# Designing a minibinder against an ester cyclase

The target is an ester cyclase from Pseudomonadota, possibly one domain of the full protein.

Target sequence: MDTPMGREHDKQVAREYFDAFIRGDRDWWQRNVRPDFRRHDPGLPYEVVGIEGLQHHHDVLLAGVPDLNLPIHDVMEDDGKVLVRLRFRGTHTGEFLGHAPTGGAIDVEVFDLFRLEGGQLVEHWAMVDSLSLLKQLGATSI

Starting binder sequence: SEDEVARILYASLEGLVRSGASYRIATIVLNSALAQVRRHGLSPEVERALRNIEEQLAELEREAARAARRR

This is the structural model for those sequences.
């Protein structure tokens, strides 16, 4: 990542991550995700480690939100990390993180911060608008 | 509950701090989190706690700059 070409490659990998995730694309993960990859996401009741962690995370999200889409709004690189601003969007038609389906829309802001080594994803920090998400899942506490 | 939302926000921002994210990146994310608190009417205590994390990041950035100058 310390050359202009490497930084552009890292941003491109980060962009591609979202479509690959929606597809559950294990071949893409095999090429672009390290075995020790970890997504830090404190809103989840499970760990996301490596390709199997990504598969489980994919299965959880798509079961609750089968039409999930993740439109990207901004991508930036600074000091060796790539930040992506995106939306988590879809329809809550299945059980999702312990919440019975509401049939309602989900549309919340997410920041995903990535660390890459040798052009592969190694570490990932998720910052989700959990206030909006819980409200959209039918929580009454906000 | 508001407590659970605050816990998730704090954990997310603590993770961001420990990631070694640049001050520029951290500030963008923290400002978004503060906007969430204001938009949803969460307590002033939650807002103050988030600003404390912002100040910790700013202090770490200043310390790094001072150390670099002394070399």
């Amino acid at each position: 990542m310390d050359t202009p070409m490497g930084r552009e490659h890292d941003k491109q990998v980060a962009r591609e991550y979202f479509d690959a995730f929606i597809r559950g694309d294990r071949d893409w993960w095999q090429r672009n995700v390290r075995p020790d990859f970890r997504r830090h996401d404190p809103g989840l009741p499970y760990e996301v480690v490596g390709i199997e962690g990504l598969q489980h995370h994919h299965d959880v999200l798509l079961a609750g939100v089968p039409d999930l889409n993740l439109p990207i709004h901004d991508v930036m690189e600074d000091d060796g990390k790539v930040l992506v601003r995106l939306r988590f969007r879809g329809t809550h038609t299945g059980e999702f993180l312990g919440h019975a389906p509401t049939g309602g829309a989900i549309d919340v802001e997410v920041f995903d911060l990535f660390r890459l080594e040798g052009g592969q994803l190694v570490e990932h920090w998720a910052m989700v608008d959990s206030l909006s998400l819980l409200k959209q899942l039918g929580a009454t506490s906000i | 509950s508001e407590d659970e939302v605050a816990r998730i926000l704090y954990a997310s921002l603590e993770g961001l701090v420990r990631s070694g994210a640049s001050y520029r990146i951290a500030t963008i994310v923290l400002n978004s989190a503060l906007a969430q608190v204001r938009r949803h009417g969460l307590s002033p205590e939650v807002e103050r706690a988030l600003r404390n994390i912002e100040e910790q990041l700013a202090e770490l950035e200043r310390e790094a700059a001072r150390a670099a100058r002394r070399r």

All structures and binding outcomes here are computed predictions, and none was measured in the laboratory.

## The helices and their central contacts

The first design combined R7→E + I25→P. In the binder, R7 on helix 1 only grazed target P42, while I25 on helix 2 packed against target D78, L83 and L113. Predicted binding was greatly reduced, and no reliable bound structure emerged. Proline lacks a backbone NH and may have disrupted helix 2, although the charge reversal could also have contributed.

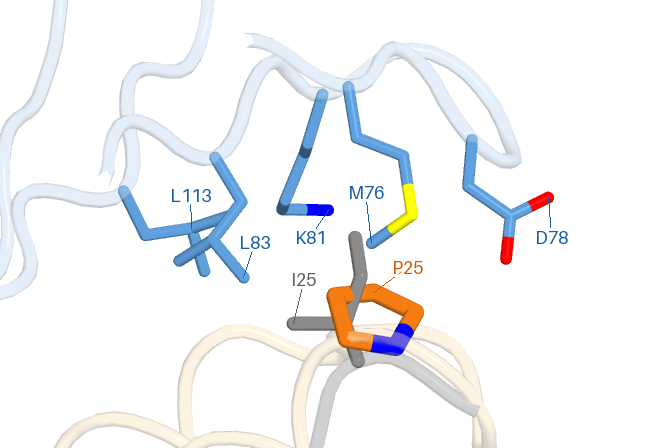
I25→P near target D78, L83 and L113, with the old side chain in gray, the new one in orange and target residues in blue. These views use one predicted model apiece and draw its polar contacts as dashes; some don't hold up in repeat predictions, and the text doesn't count them.

A11→G + Q36→R altered residues that rested on target P42 and D129, respectively. Predicted binding was essentially unchanged, so the starting binder remained the running best. R36 formed salt bridges with target E109 and D129, but binder R39 lost its own bridge to D129 and G11 scarcely reached P42. The gains and losses may have cancelled.

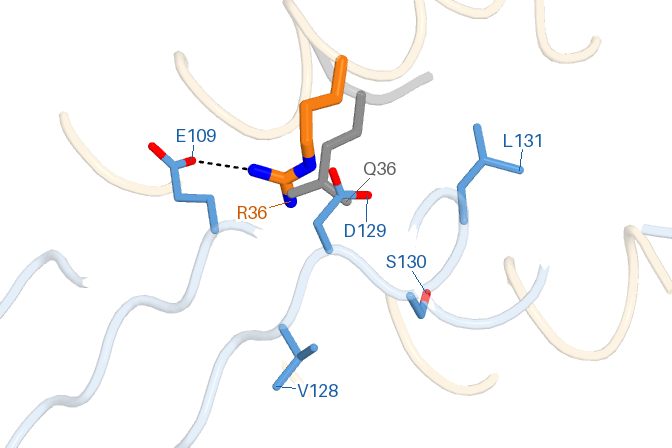
Q36→R beside target E109 and D129.

In S1→G + L16→Q, the original serine lightly touched target S141, and the leucine, on helix 1, brushed target L113 and M127. The pair reduced predicted binding. Q16 hydrogen-bonded to the backbone of target F111 and W125, while binder S32 lost its bond to target E109. Placing an amide among nonpolar side chains may have cost more than the new bonds repaid.

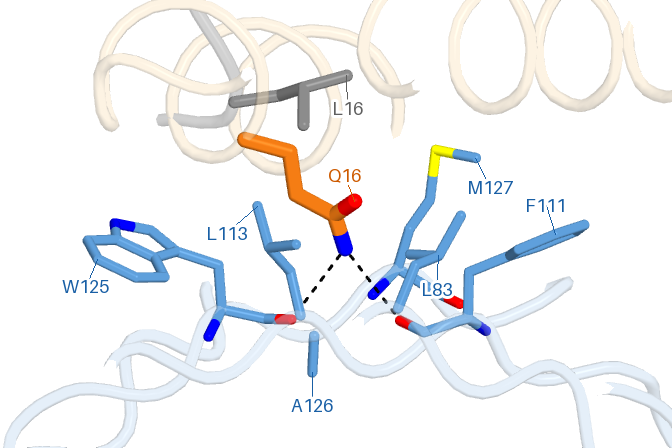
L16→Q among target F111, L113, W125 and M127.

L13→V + T27→S changed a residue on each helix, neither in steady contact with the target. Predicted binding improved, and this design became the running best. V13 just reached target M127 and S27 still made no steady contact, but binder I8, L9 and L16 gained packing on target P42, M127 and L113, respectively. The smaller side chains may have let helix 1 settle differently, though neither mutation was tested alone.

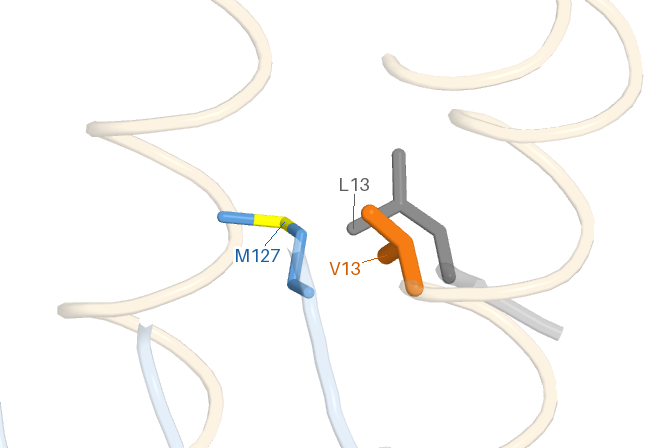
L13→V near target M127.

With both mutations carried forward, S19→N + I25→Q came next. Binder S19 packed on target W125 and made a backbone hydrogen bond to K81; I25 lay against target D78, L83 and L113. Predicted binding was reduced. N19 lost the K81 bond, and Q25 bonded to the backbone of target M76 and K81 but no longer packed on L113. Polar bonds were apparently a poor substitute for the original fit.

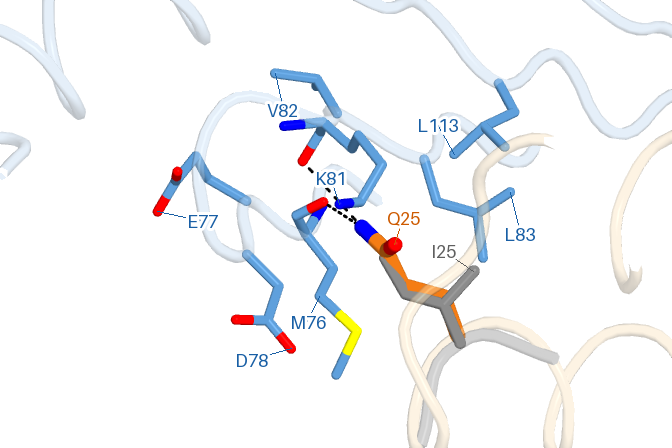
I25→Q near target M76, D78, K81, L83 and L113.

L16→W + G20→K replaced a leucine now packed on target L113 and W125, and a loop glycine that skimmed target K81. This greatly reduced predicted binding. W16 spread across target L83, F111, L113, W125 and M127, yet binder H40 lost its hydrogen bonds to target D129 and S132. The large ring may have shifted the binder, or lysine may have suited the loop poorly.

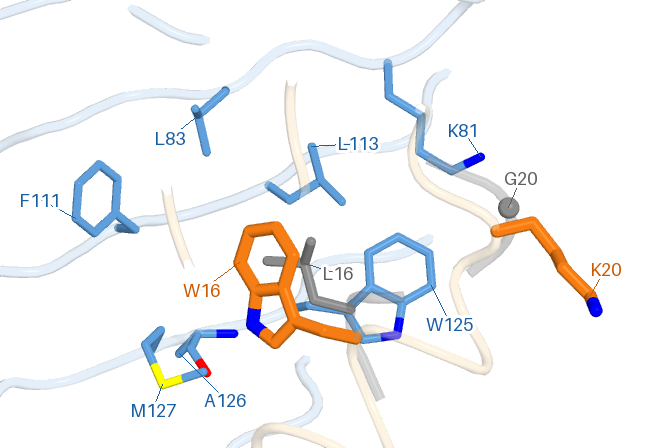
L16→W + G20→K with target K81, F111, L113, W125 and M127.

In L9→Q + L42→I, the helix 1 leucine had packed on target M127 and the loop leucine had hardly met target L131. Predicted binding fell below that of the running best. Although I42 packed on L131, Q9 made only glancing contact with target M127 through S130. Losing a nonpolar partner for the methionine was a plausible cause.

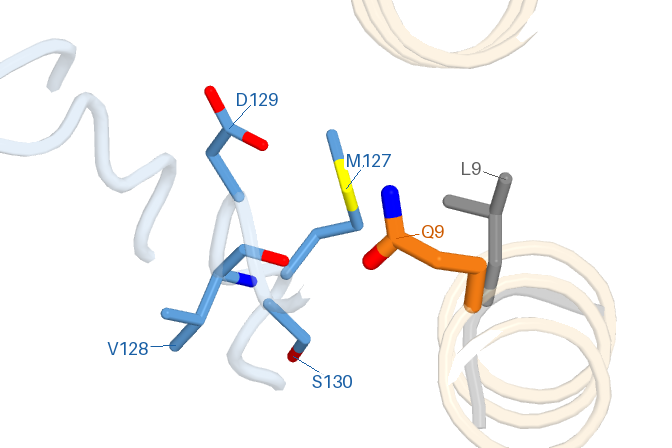
L9→Q alongside target M127 through S130.

G15→F + I25→L changed the helix 1 glycine that made a backbone hydrogen bond to target W125, and the isoleucine on target D78, L83 and L113. Predicted binding was reduced. F15 packed on the target's H40 and P42 but lost the W125 bond, while L25 contacted target M76 and K81 at the expense of L113. Glycine probably allowed a close approach, and isoleucine's branching may also have mattered.

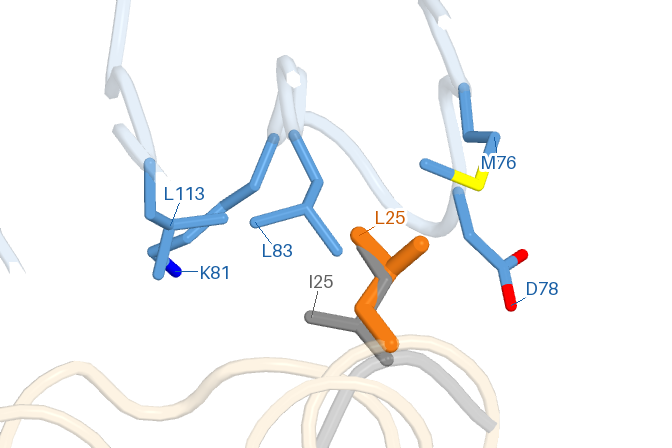
I25→L among target M76, D78, K81, L83 and L113.

## Around target P42 and the binder's connecting loop

A11→I + A21→S involved the alanine on target P42 and a loop alanine in faint contact with target K81 and L113. The result was reduced predicted binding. Both replacements kept the same partners, but binder A33 lost its packing on target M127. These contacts did not clearly explain the decline.

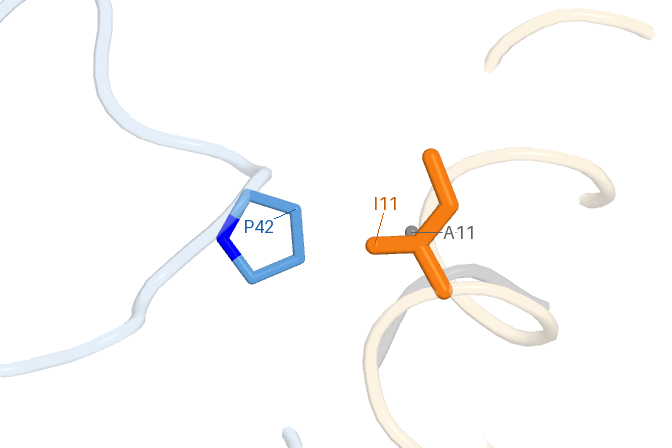
A11→I beside target P42.

I8→V + G20→Y shortened the helix 1 residue covering target P42 and G43 and replaced the glycine near target K81. Predicted binding dropped sharply. V8 retained both partners and Y20 reached target L113, but the bond between binder G15 and target W125 disappeared. Both replacements of G20 had now accompanied large reductions, suggesting that the loop needed glycine's backbone freedom.

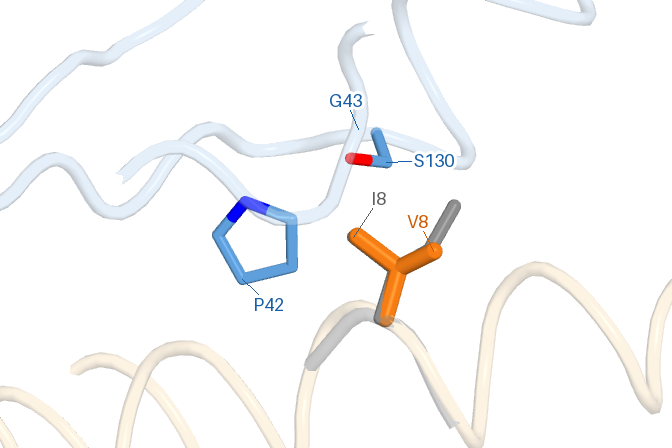
I8→V near target P42, G43 and S130.

A11→Y + A21→G revisited the alanine on target P42 and the one bordering target K81 and L113. Predicted binding was greatly reduced. Y11 still packed on P42, whereas G21 only brushed target D79. A bulky ring or a looser loop could have been responsible, and the contacts did not distinguish between them.

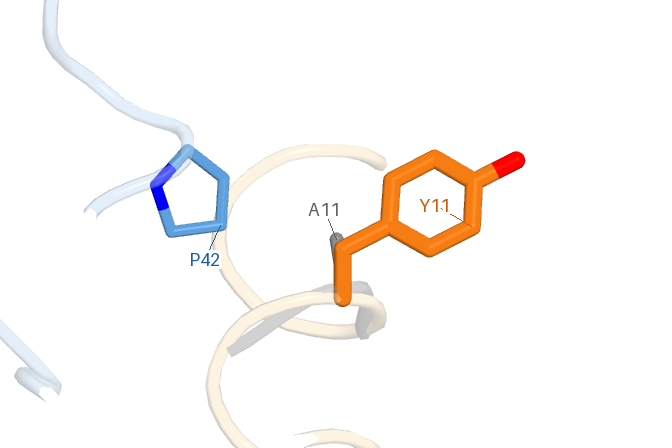
A11→Y beside target P42.

## The target's strands and the region around D129

L16→P + A33→N replaced the leucine on target L113 and W125 and the helix 2 alanine on target M127. The pair severely reduced predicted binding, leaving no dependable model of the complex. Proline probably distorted helix 1, and asparagine may have been too polar for the site beside the methionine.

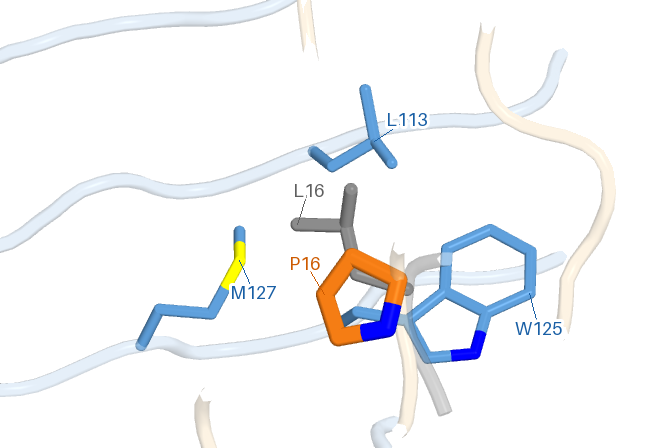
L16→P near target L113, W125 and M127.

In I8→V + H40→F, the isoleucine had covered target P42 and G43. The binder's histidine, on helix 2, had hydrogen-bonded to target D129 and S132 and packed on L131 and S132. Predicted binding was reduced. V8 kept its contacts, while F40 retained only L131, consistent with a ring that lacks histidine's hydrogen-bonding nitrogens. The same I8→V had fared worse with G20→Y, suggesting that the loop mutation was costlier than H40→F.

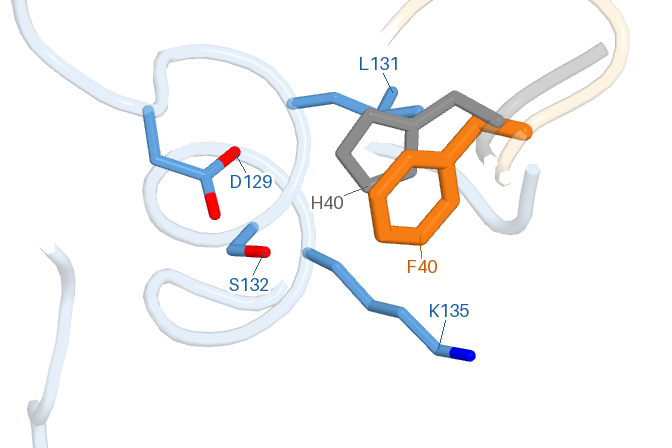
H40→F near target D129, L131, S132 and K135.

L16→F + Q36→H exchanged the leucine on target L113 and W125 and the glutamine on target D129. Here too, predicted binding was reduced. H36 stayed on D129 and F16 added target A126 and M127, but binder G15 and H40 lost their bonds to target W125 and D129, respectively. As with tryptophan, extra bulk at position 16 may have disturbed the wider fit.

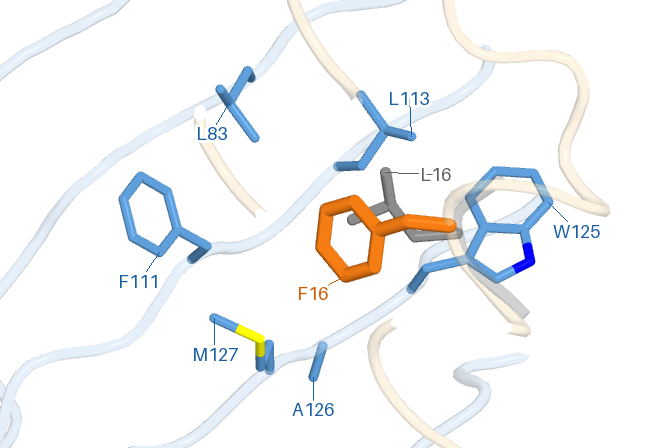
L16→F among target L113, W125, A126 and M127.

A11→D + S12→T altered neighbors on helix 1 that touched target P42 and M127, respectively. Together they reduced predicted binding. D11 stayed on P42 and T12 touched both target residues, while binder A33 lost contact with M127. A carboxylate gains little against a proline ring, and every larger residue tried at position 11 had accompanied a decline.

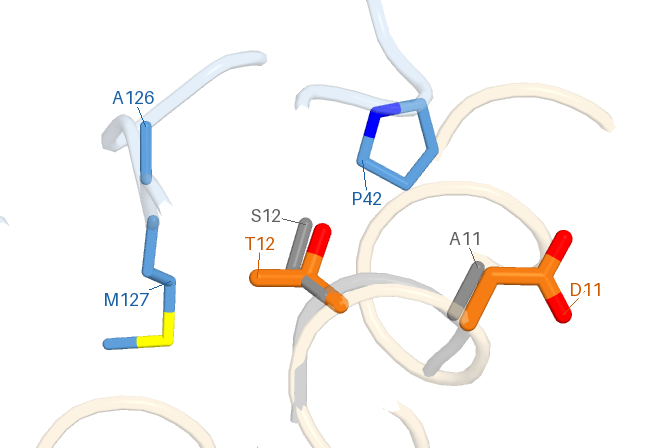
A11→D + S12→T beside target P42, A126 and M127.

L16→V + I28→V shortened the leucine on target L113 and W125 and the helix 2 isoleucine on target M76, L83 and F111. Predicted binding improved, making this the new running best. V16 packed only on L113, V28 kept all its partners, and binder R24 gained a hydrogen bond to the backbone of target E77. Smaller nonpolar residues may have allowed closer seating, but the credit could not be divided between them.

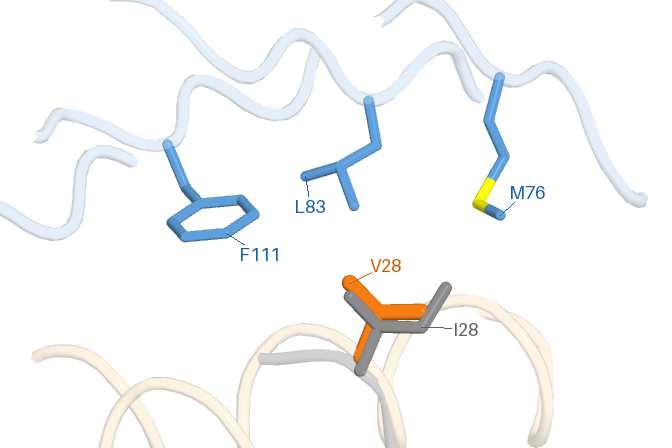
I28→V against target M76, L83 and F111.

On that new background, V16→A + S19→A trimmed the valine on target L113 and the serine contacting target K81 and W125. Predicted binding was greatly reduced. A19 preserved the serine's contacts, but A16 only grazed its target neighbors. Binder L9 and A33 also lost target M127, and binder S32 lost its bond to target E109. Alanine may have been too small for position 16, although the missing serine hydroxyl could also have mattered.

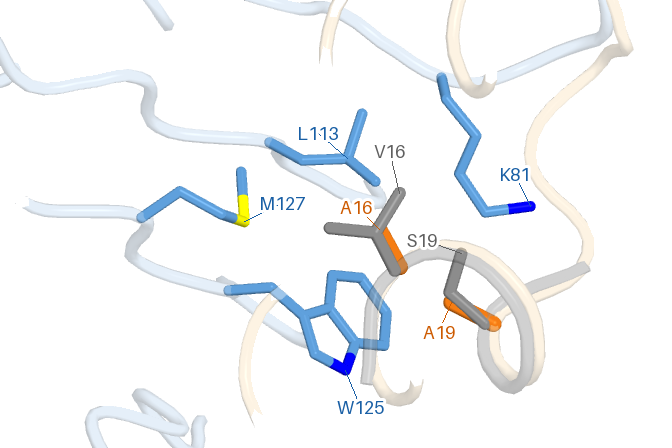
V16→A + S19→A near target K81, L113, W125 and M127.

I8→M + Q36→R changed the isoleucine on target P42 and G43 and the glutamine on target D129. A large reduction in predicted binding followed. M8 kept the same partners, and R36 formed a salt bridge with target E109 and a hydrogen bond to the backbone of V128. Since Q36→R had appeared in an earlier neutral design, flexible methionine was the likelier cause, but the backgrounds differed and the contacts offered no clear explanation.

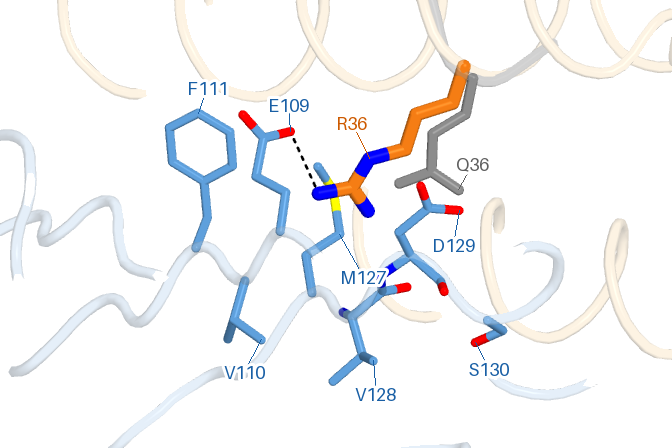
I8→M's partner mutation, Q36→R, near target E109, V128 and D129.

## The resulting interface

The best design overall carried L13→V + L16→V + T27→S + I28→V. Its predicted binding was greatly improved over the start, and its interface was modelled with confidence.

Final binder sequence: SEDEVARILYASVEGVVRSGASYRIASVVLNSALAQVRRHGLSPEVERALRNIEEQLAELEREAARAARRR

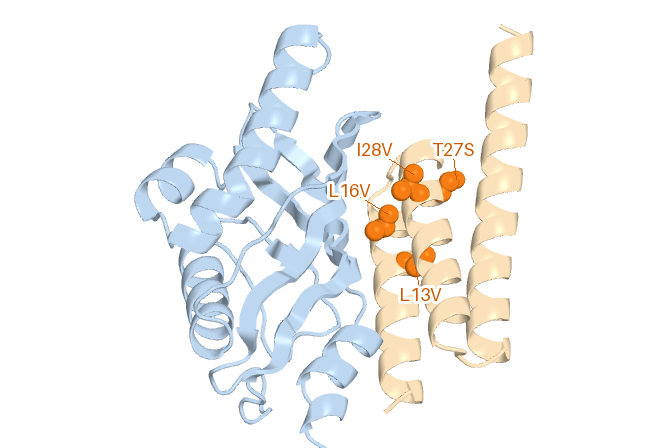
The final complex, with the target in pale blue, the binder in pale orange and side chains that differ from the start as orange spheres.

The predictions favored compact nonpolar side chains against the target's strands: binder V16 on L113, I25 on L83 and L113, V28 on M76, L83 and F111, and L9, V29 and A33 on M127. Position 16 did best with valine, while designs carrying alanine, glutamine or an aromatic ring there fared poorly. Against target P42, the predictions favored isoleucine at binder position 8 and a small residue at 11. They also favored glycine at 15, beside target W125, and at 20 in the loop.

The favored design surrounded this packing with polar contacts. Binder S19 bonded to target K81, S22 and R24 to D78, S32 to E109, R39 to D129, and H40 to D129 and S132.

Because mutations came in pairs, these individual preferences remained inferences. Taken together, the predictions argued against proline within the helices, polar replacements in the nonpolar center, and added bulk at binder positions 11, 15, 16 and 20, even when it created new contacts.